Designing a minibinder against a Marinoscillum thioesterase

A phenylalanine sits midway along a beta strand of this Marinoscillum thioesterase, with a histidine on one side and an isoleucine on the other. That strand, the loop after it and a neighbouring helix make up the site for a 90-residue minibinder. All the structures and all the gains, losses and ties described here are computed, not measured.

The target sequence: MIPIQYIEEIKVSAGDLDELHHVNNVVYLKWVQLVAENHWRSAVSQTLQNQYIWVVLSHFIQYHKSAVLDDHLTLLTYVGEFEGVRSIRYVKIKRGTELIAEAKTEWCMLDAVTKRPKRVTDEVSQWFFKT

The starting binder: SSSDDFEEQLKEVLKEILEDALKKIKKMKDTIKPDSTGVWVYHVLLYDEDDDEWKQVIIEVHVKRNPEDPDVLDIKVYVNGEKIAEFELR

This is the structural model for those sequences.
Amino acid sequence: MIPIQYIEEIKVSAGDLDELHHVNNVVYLKWVQLVAENHWRSAVSQTLQNQYIWVVLSHFIQYHKSAVLDDHLTLLTYVGEFEGVRSIRYVKIKRGTELIAEAKTEWCMLDAVTKRPKRVTDEVSQWFFKT
Amino acid sequence: SSSDDFEEQLKEVLKEILEDALKKIKKMKDTIKPDSTGVWVYHVLLYDEDDDEWKQVIIEVHVKRNPEDPDVLDIKVYVNGEKIAEFELR
């Protein structure tokens, strides 16, 4: 099974910067979460979006290079696997061909009403892989 | 009920998270590039009885190769942005 990739482009703005004029490391995690959320919303029906929500359990992020004001960045994401109530998602943040940062995020799926963890089935997972 | 109870919960969670992080670090040691910093970030919700609310705690474990010995990793641990520990791992 081949993961379906989702791509989003952003431009670094002044609000993203720290006092050294580099993108604040916390902002990279905001982008990681945002692109994952946008992929979810693009991939599944409104019905599924109403039934399930996702919460972050952990990130592993590597900061390779700094981004600066007006940099044009590509956010590439995909789900690598689903296991039980969890998914492992990858995000790569690039400037052209240059890898700026990369993340591996463990997410947990919850029932949107009860907030209890729910097992990921083909109902959900099918939308994240090519057949 | 008290701030001491919240701190005890936090201490227990920190121990569990650090054990998990160290296990993951050992498995991924070879994938951490020499000039990069790896960061494990954990999102934890703890109930504060004094405020009757759930509070989010962010725990970060920062990993970087020791510049003088590539078989050694320098570990820094932060809670809500405050460094609370620093040590080496072989």

The binder lays its first strand alongside the target's. Binder residues Thr37, Val39, Val41 and His43 make backbone hydrogen bonds to target Tyr63, Ile61, His59 and Leu57, respectively. That central phenylalanine, target Phe60, meets the binder's Met28 and Trp40. Each variant is built on the best design so far, the working design, and compared with it.

Lys33Arg changes a binder loop residue that rests against target His64. The predicted effect is neutral, and the substitution is not kept. Arginine makes the same contact, so one long, positive side chain seems to serve as well as the other.

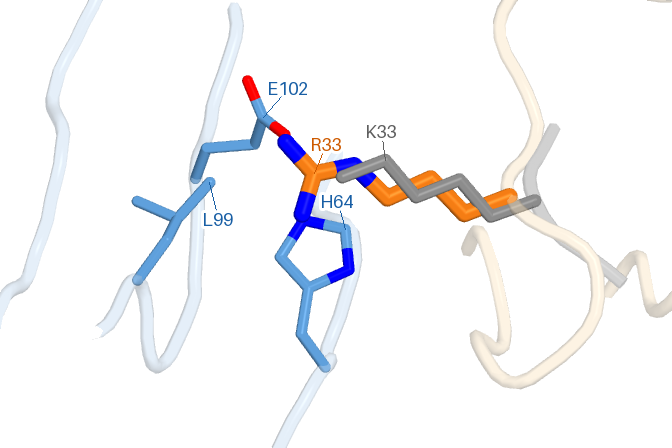
Lys33Arg near target His64, Leu99 and Glu102, with the old side chain in gray, the new one in orange and target residues in blue. Each close-up shows one of several predicted models, with close polar atoms joined by dashes; the discussion ignores those that don't recur across predictions.

Ser36Ala+Val39Ile alters a loop serine that hydrogen-bonds to target His64 and a strand valine that packs against target Tyr63. With both in place, the binder is predicted to do far worse than the working design. No reliable bound arrangement emerges. Alanine lacks the hydroxyl and isoleucine adds bulk, but their effects cannot be separated.

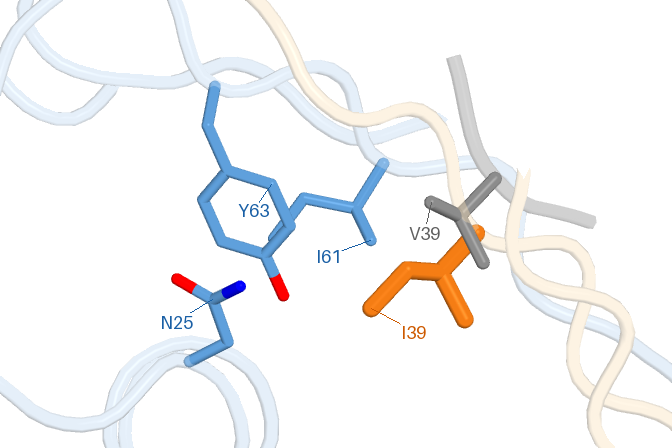
Val39Ile with target Asn25, Ile61 and Tyr63.

Thr31Trp+Val39Ile makes the same change beside target Tyr63, now with one at a threonine in the binder's first helix that only grazes target Gln62. The modelled interaction is disfavoured, and the binder's placement is again uncertain. Suspicion falls on the isoleucine common to both variants, though the large tryptophan could also be responsible.

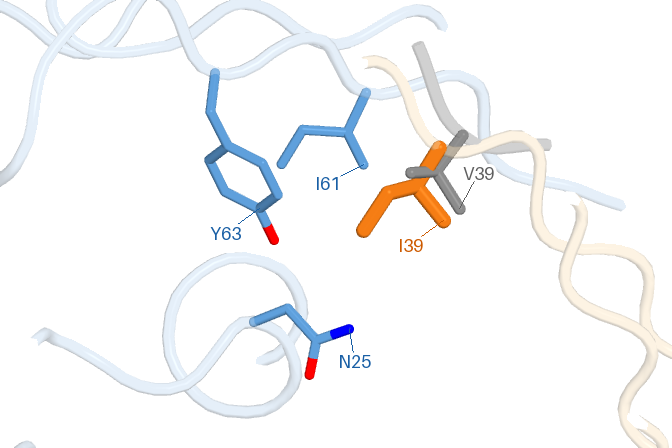
Val39Ile, from the Thr31Trp+Val39Ile variant, beside target Asn25, Ile61 and Tyr63.

Lys24Ser+His43Ile replaces a helix lysine with no lasting target contact and the strand histidine that lies against target Val56. This makes essentially no difference to predicted complex formation, and neither is retained. Ser24 stays clear of the target, while Ile43 keeps the Val56 contact and the backbone bond to target Leu57. The imidazole ring is apparently dispensable.

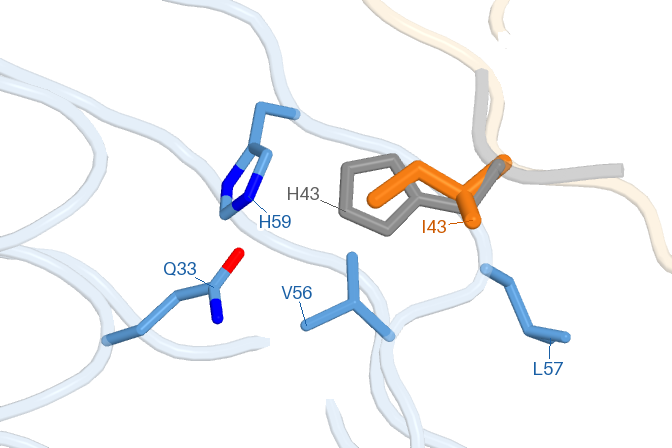
His43Ile among target Gln33, Val56, Leu57 and His59.

Thr37Leu acts on a residue whose hold on target Tyr63 is through the backbone. Once it is introduced, the binder is expected to bind more tightly, and this becomes the working design. Leucine preserves the hydrogen bond and also packs against the tyrosine. Its longer, nonpolar side chain probably covers aromatic surface that threonine could not reach.

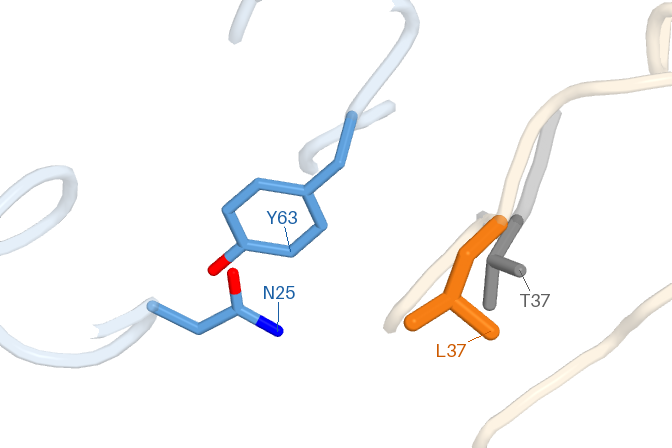
Thr37Leu with target Asn25 and Tyr63.

Ile32Leu+Val39Phe changes a loop isoleucine that brushes target Gln62 and the valine against target Tyr63. The prediction is a large setback, with no dependable docking. A phenyl ring in place of a compact valine looks the more disruptive change, although this pair does not isolate it.

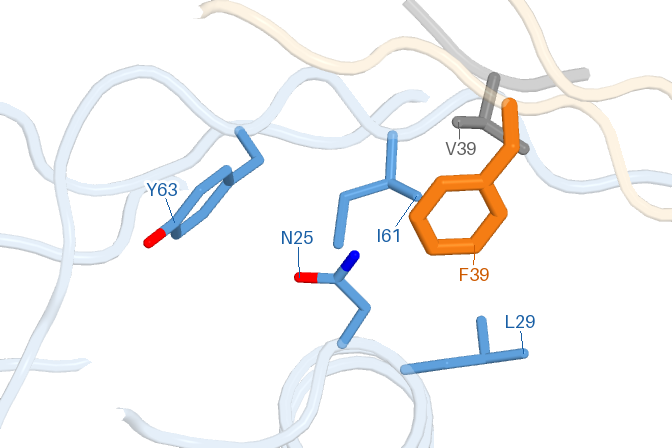
Val39Phe amid target Asn25, Leu29, Ile61 and Tyr63.

Leu37Lys+Val41Ile replaces the leucine on target Tyr63 and a strand valine that touches target Leu29 and His59. With these in place, the binder underperforms the working design in the prediction. Ile41 keeps the valine's contacts, whereas Lys37 holds the backbone bond but no longer packs on the tyrosine. That loss is a plausible cause, though the extra bulk at 41 may contribute.

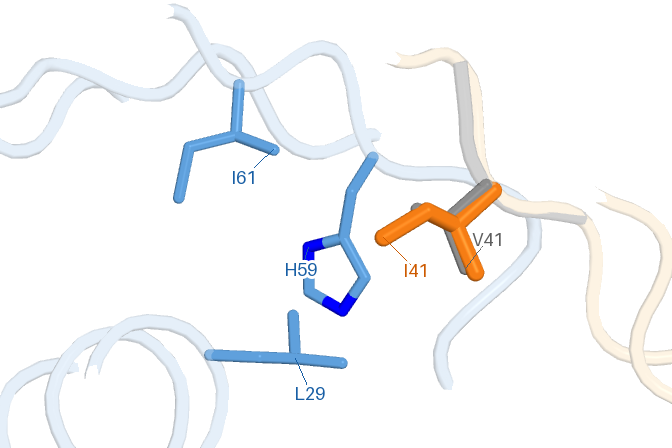
Val41Ile next to target Leu29, His59 and Ile61.

Val39Trp changes only the valine that pairs with target Ile61 and leans on Tyr63. Interaction is predicted to be strongly disfavoured, and the binder finds no convincing position. Here the effect belongs to position 39 alone. I infer that there is little spare room, so a large side chain obstructs the strand pairing, which would fit the isoleucine and phenylalanine variants too.

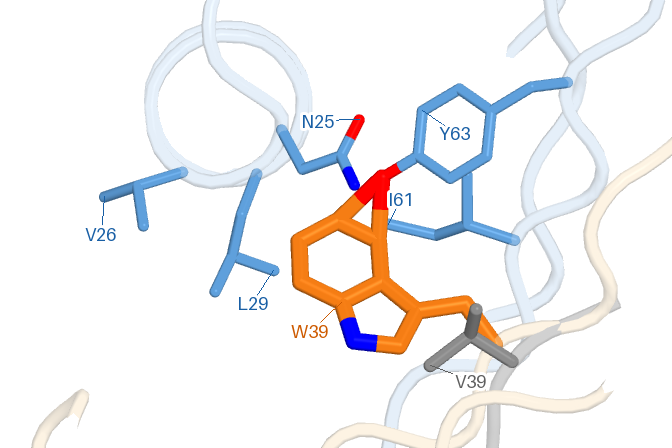
Val39Trp surrounded by target Asn25, Val26, Leu29, Ile61 and Tyr63.

Val41Thr swaps a methyl for a hydroxyl on the residue touching target Leu29 and His59. The computed consequence for complex formation is a large loss. The backbone bond to His59 survives, but both packing contacts disappear. Since threonine is nearly valine's shape, polarity is the likely problem: a hydroxyl is a poor partner for a leucine side chain.

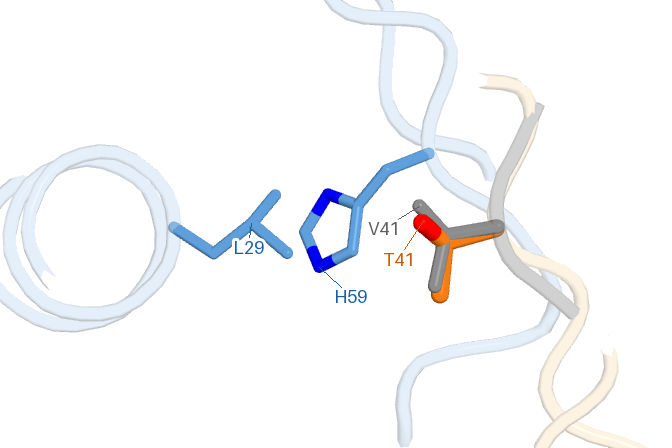
Val41Thr facing target Leu29 and His59.

Val39Glu puts an acid in place of the valine beside target Tyr63. The result is a weaker predicted binder. Glutamate keeps the backbone bond, packs on target Ile61 and Tyr63 and even hydrogen-bonds to the tyrosine, while binder Ser36 loses its bond to target His64. A flexible side chain can apparently fit, but its new contacts may not repay the cost of partly burying a charge.

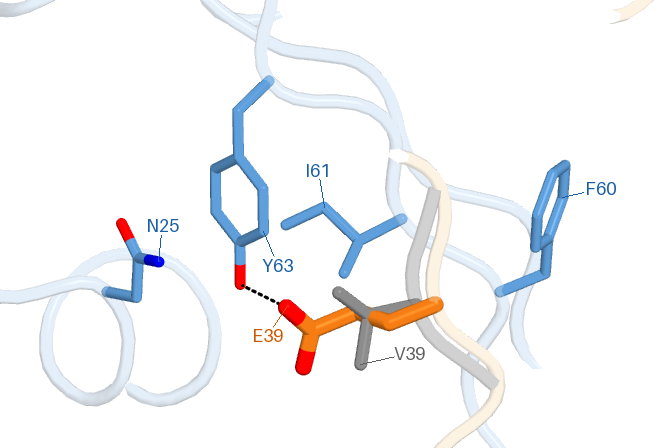
Val39Glu with target Asn25, Phe60, Ile61 and Tyr63.

Lys33Glu reverses the charge on the loop residue lying against target His64. The calculation shows a setback. Glutamate hardly reaches the histidine, and target Glu102 nearby may repel it. Either explanation fits the earlier tolerance of arginine.

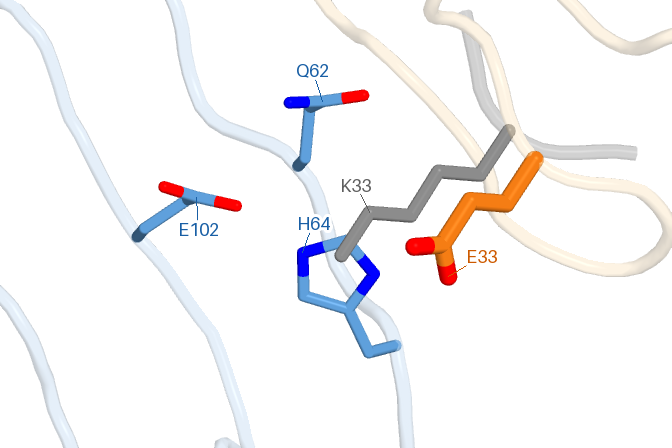
Lys33Glu near target Gln62, His64 and Glu102.

Gly38Val adds a side chain to a strand position that only skims target Phe60, Ile61 and Gln62. With it in place, the binder is predicted to outperform the working design by a wide margin, and it is carried forward. Valine packs on Phe60 and Gln62, probably filling a gap, and its branched side chain suits a beta strand much better than flexible glycine does. The gain comes even though binder Lys33 and Ser36 lose their hold on target His64, and binder Tyr42 loses its packing on target Ser58.

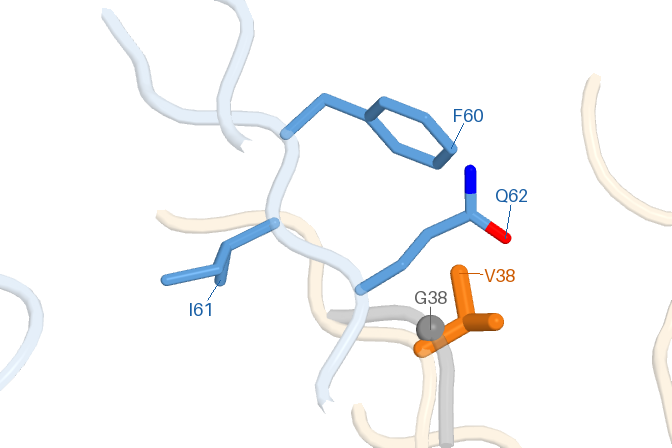
Gly38Val across from target Phe60, Ile61 and Gln62.

Met28Asn+Leu37Glu replaces the helix methionine on target Phe60 and the leucine on target Tyr63. The modelled interaction is heavily disfavoured, with no trustworthy bound geometry. Each substitution puts a polar group where a greasy one met an aromatic ring, so either or both could be responsible.

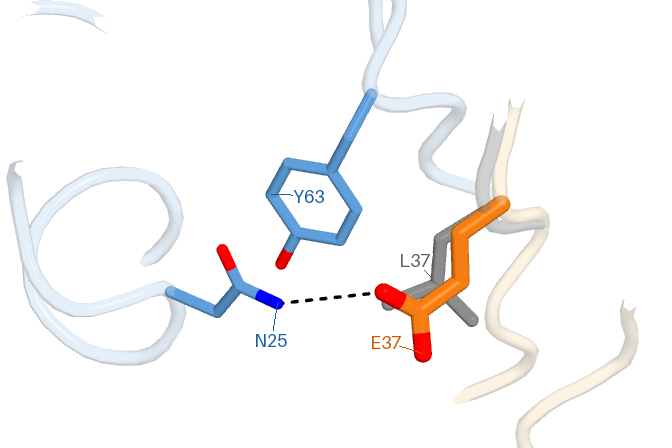
Leu37Glu beside target Asn25 and Tyr63.

Tyr42Phe removes the hydroxyl from a strand residue now in only glancing contact with target Leu57 and Ser58. Predicted complex formation is about the same, so the tyrosine stays. Phenylalanine does pack on Ser58, but neither that contact nor the hydroxyl seems to matter much.

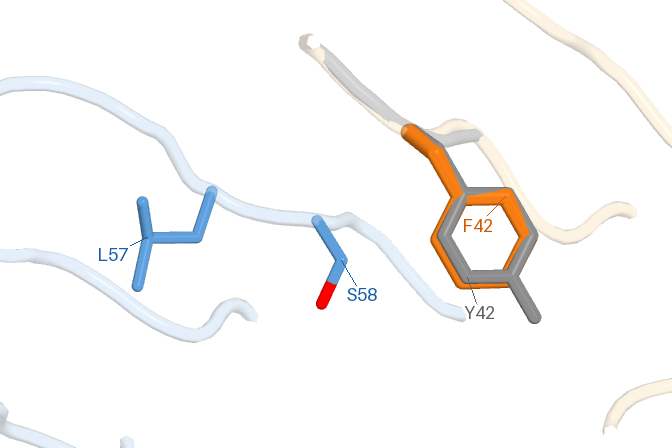
Tyr42Phe with target Leu57 and Ser58.

Met28Gln+Val41Phe changes the methionine on target Phe60 and the valine that, in the present working design, packs just on target His59. Once these are introduced, expected binding is much weaker. Gln28 still touches Phe60, and Phe41 reaches target Leu29 and Ile61 as well as His59, so lost contacts do not explain it. The ring may crowd the interface, or the amide may be a poor substitute for methionine.

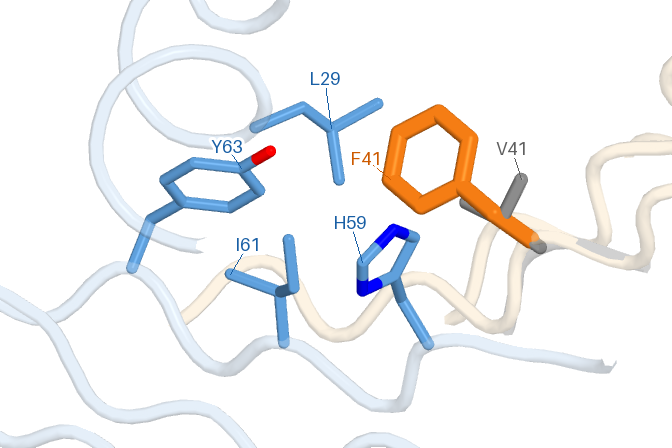
Val41Phe among target Leu29, His59, Ile61 and Tyr63.

Leu37Arg+Tyr42Arg replaces the leucine on target Tyr63 and the tyrosine at the fringe of target Leu57 and Ser58. The computed outcome is a major setback. Arg37 keeps the leucine's contacts and adds a hydrogen bond to target Asn25, while Arg42 remains peripheral. The contacts offer no explanation, though charged groups are costly to strip of water, and losing the tyrosine might unsettle the binder's own fold.

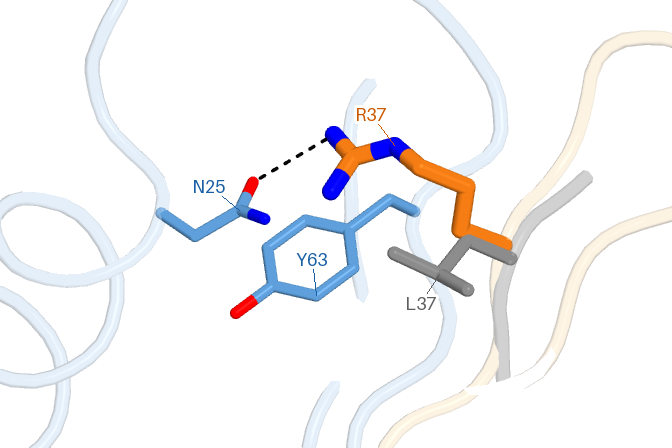
Leu37Arg with target Asn25 and Tyr63.

Leu37Lys+Val41Phe again changes the residues resting on target Tyr63 and His59. With this pair, the binder is predicted to fall far short of the working design. Lysine gives up the tyrosine packing, and phenylalanine spreads across target Leu29, His59 and Ile61. Both Phe41 variants fare very poorly, which suggests that the ring is too large, although it is never tested alone.

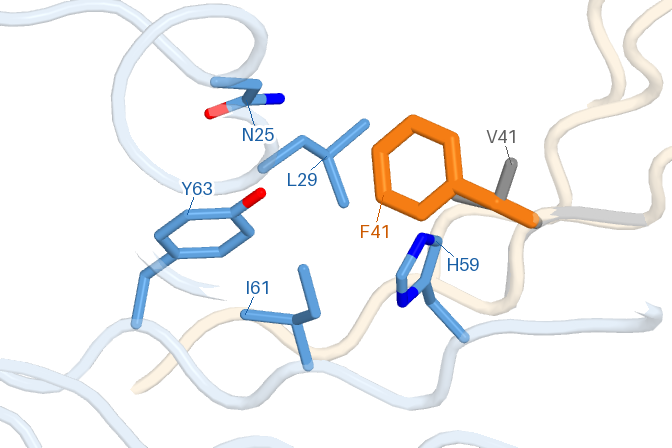
Val41Phe, from the Leu37Lys+Val41Phe variant, near target Asn25, Leu29, His59, Ile61 and Tyr63.

Asp35Tyr+Trp40Asp alters a loop aspartate that grazes target His64 and the strand tryptophan on target Phe60. Interaction is disfavoured in the model. Tyr35 makes no persistent contact, and Asp40 still touches Phe60. Binder Ser36 regains its bond to His64 and Tyr42 its packing on target Ser58, yet this does not compensate. Trading a broad aromatic surface for a small charged group is the likelier cause, but the pair leaves that open.

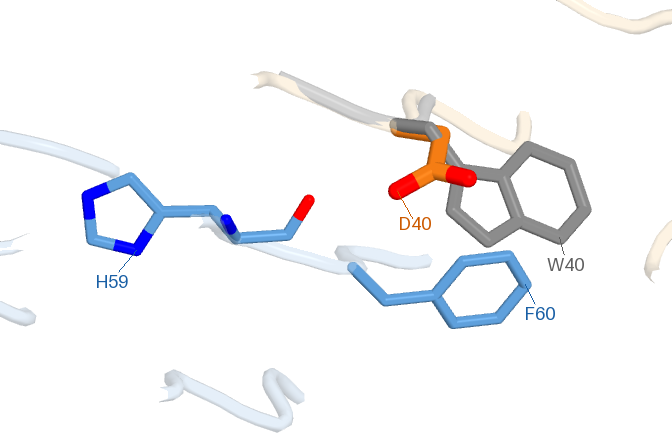
Trp40Asp next to target His59 and Phe60.

Ser36Val+Glu60Ser changes a loop serine now only brushing target Tyr63 and His64, and a glutamate in the binder's second strand with no regular target contact. The predicted consequence for complex formation is a gain, and both are kept. Val36 packs against His64, while binder Ser60 stays away from the target. The new packing is the visible explanation, though an indirect benefit from removing the acid cannot be excluded.

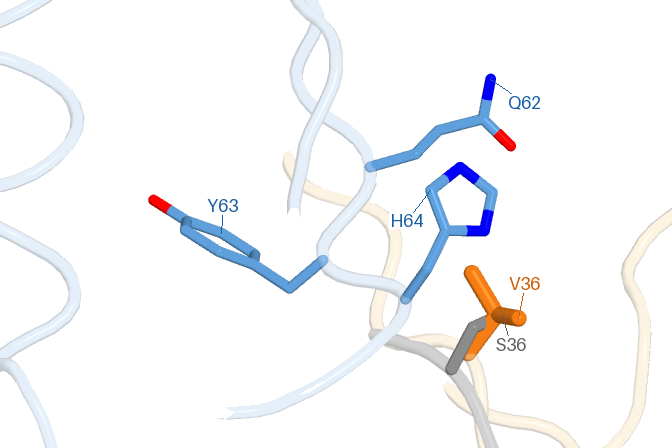
Ser36Val with target Gln62, Tyr63 and His64.

That variant is the best design overall. It carries Ser36Val+Thr37Leu+Gly38Val+Glu60Ser, is predicted to be far better than the starting binder, and has a confidently modelled interface.

Its sequence: SSSDDFEEQLKEVLKEILEDALKKIKKMKDTIKPDVLVVWVYHVLLYDEDDDEWKQVIISVHVKRNPEDPDVLDIKVYVNGEKIAEFELR

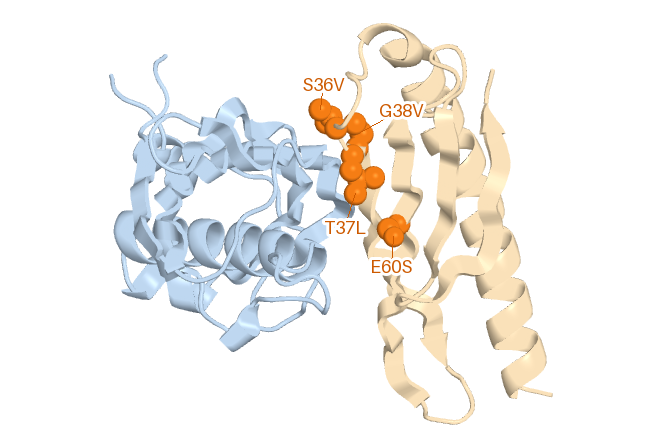
The whole final complex, with the target in pale blue, the binder in pale orange and side chains that differ from the start as orange spheres.

For this target, the predictions favor a binder strand that pairs its backbone with target Leu57, His59, Ile61 and Tyr63 and covers the surrounding surface with nonpolar side chains. The clearest gains come from valine at binder position 38, against target Phe60 and Gln62, and leucine at 37, against target Tyr63. Valine at 36, on target His64, probably helps too. Binder Met28 and Trp40 are worth keeping on Phe60, though they were changed only in pairs.

At binder positions 39 and 41, the predictions favor compact valines over everything else tried. Avoid aromatic bulk at both, an acid at 39 and a hydroxyl at 41; charge at 37 is also suspect. The edges are more forgiving, accepting phenylalanine at 42, isoleucine at 43 and arginine at 33, although glutamate at 33 is disfavoured. Extra contacts or hydrogen bonds do not by themselves improve the prediction, which seems to reward side chains of the right size and polarity along the paired strand.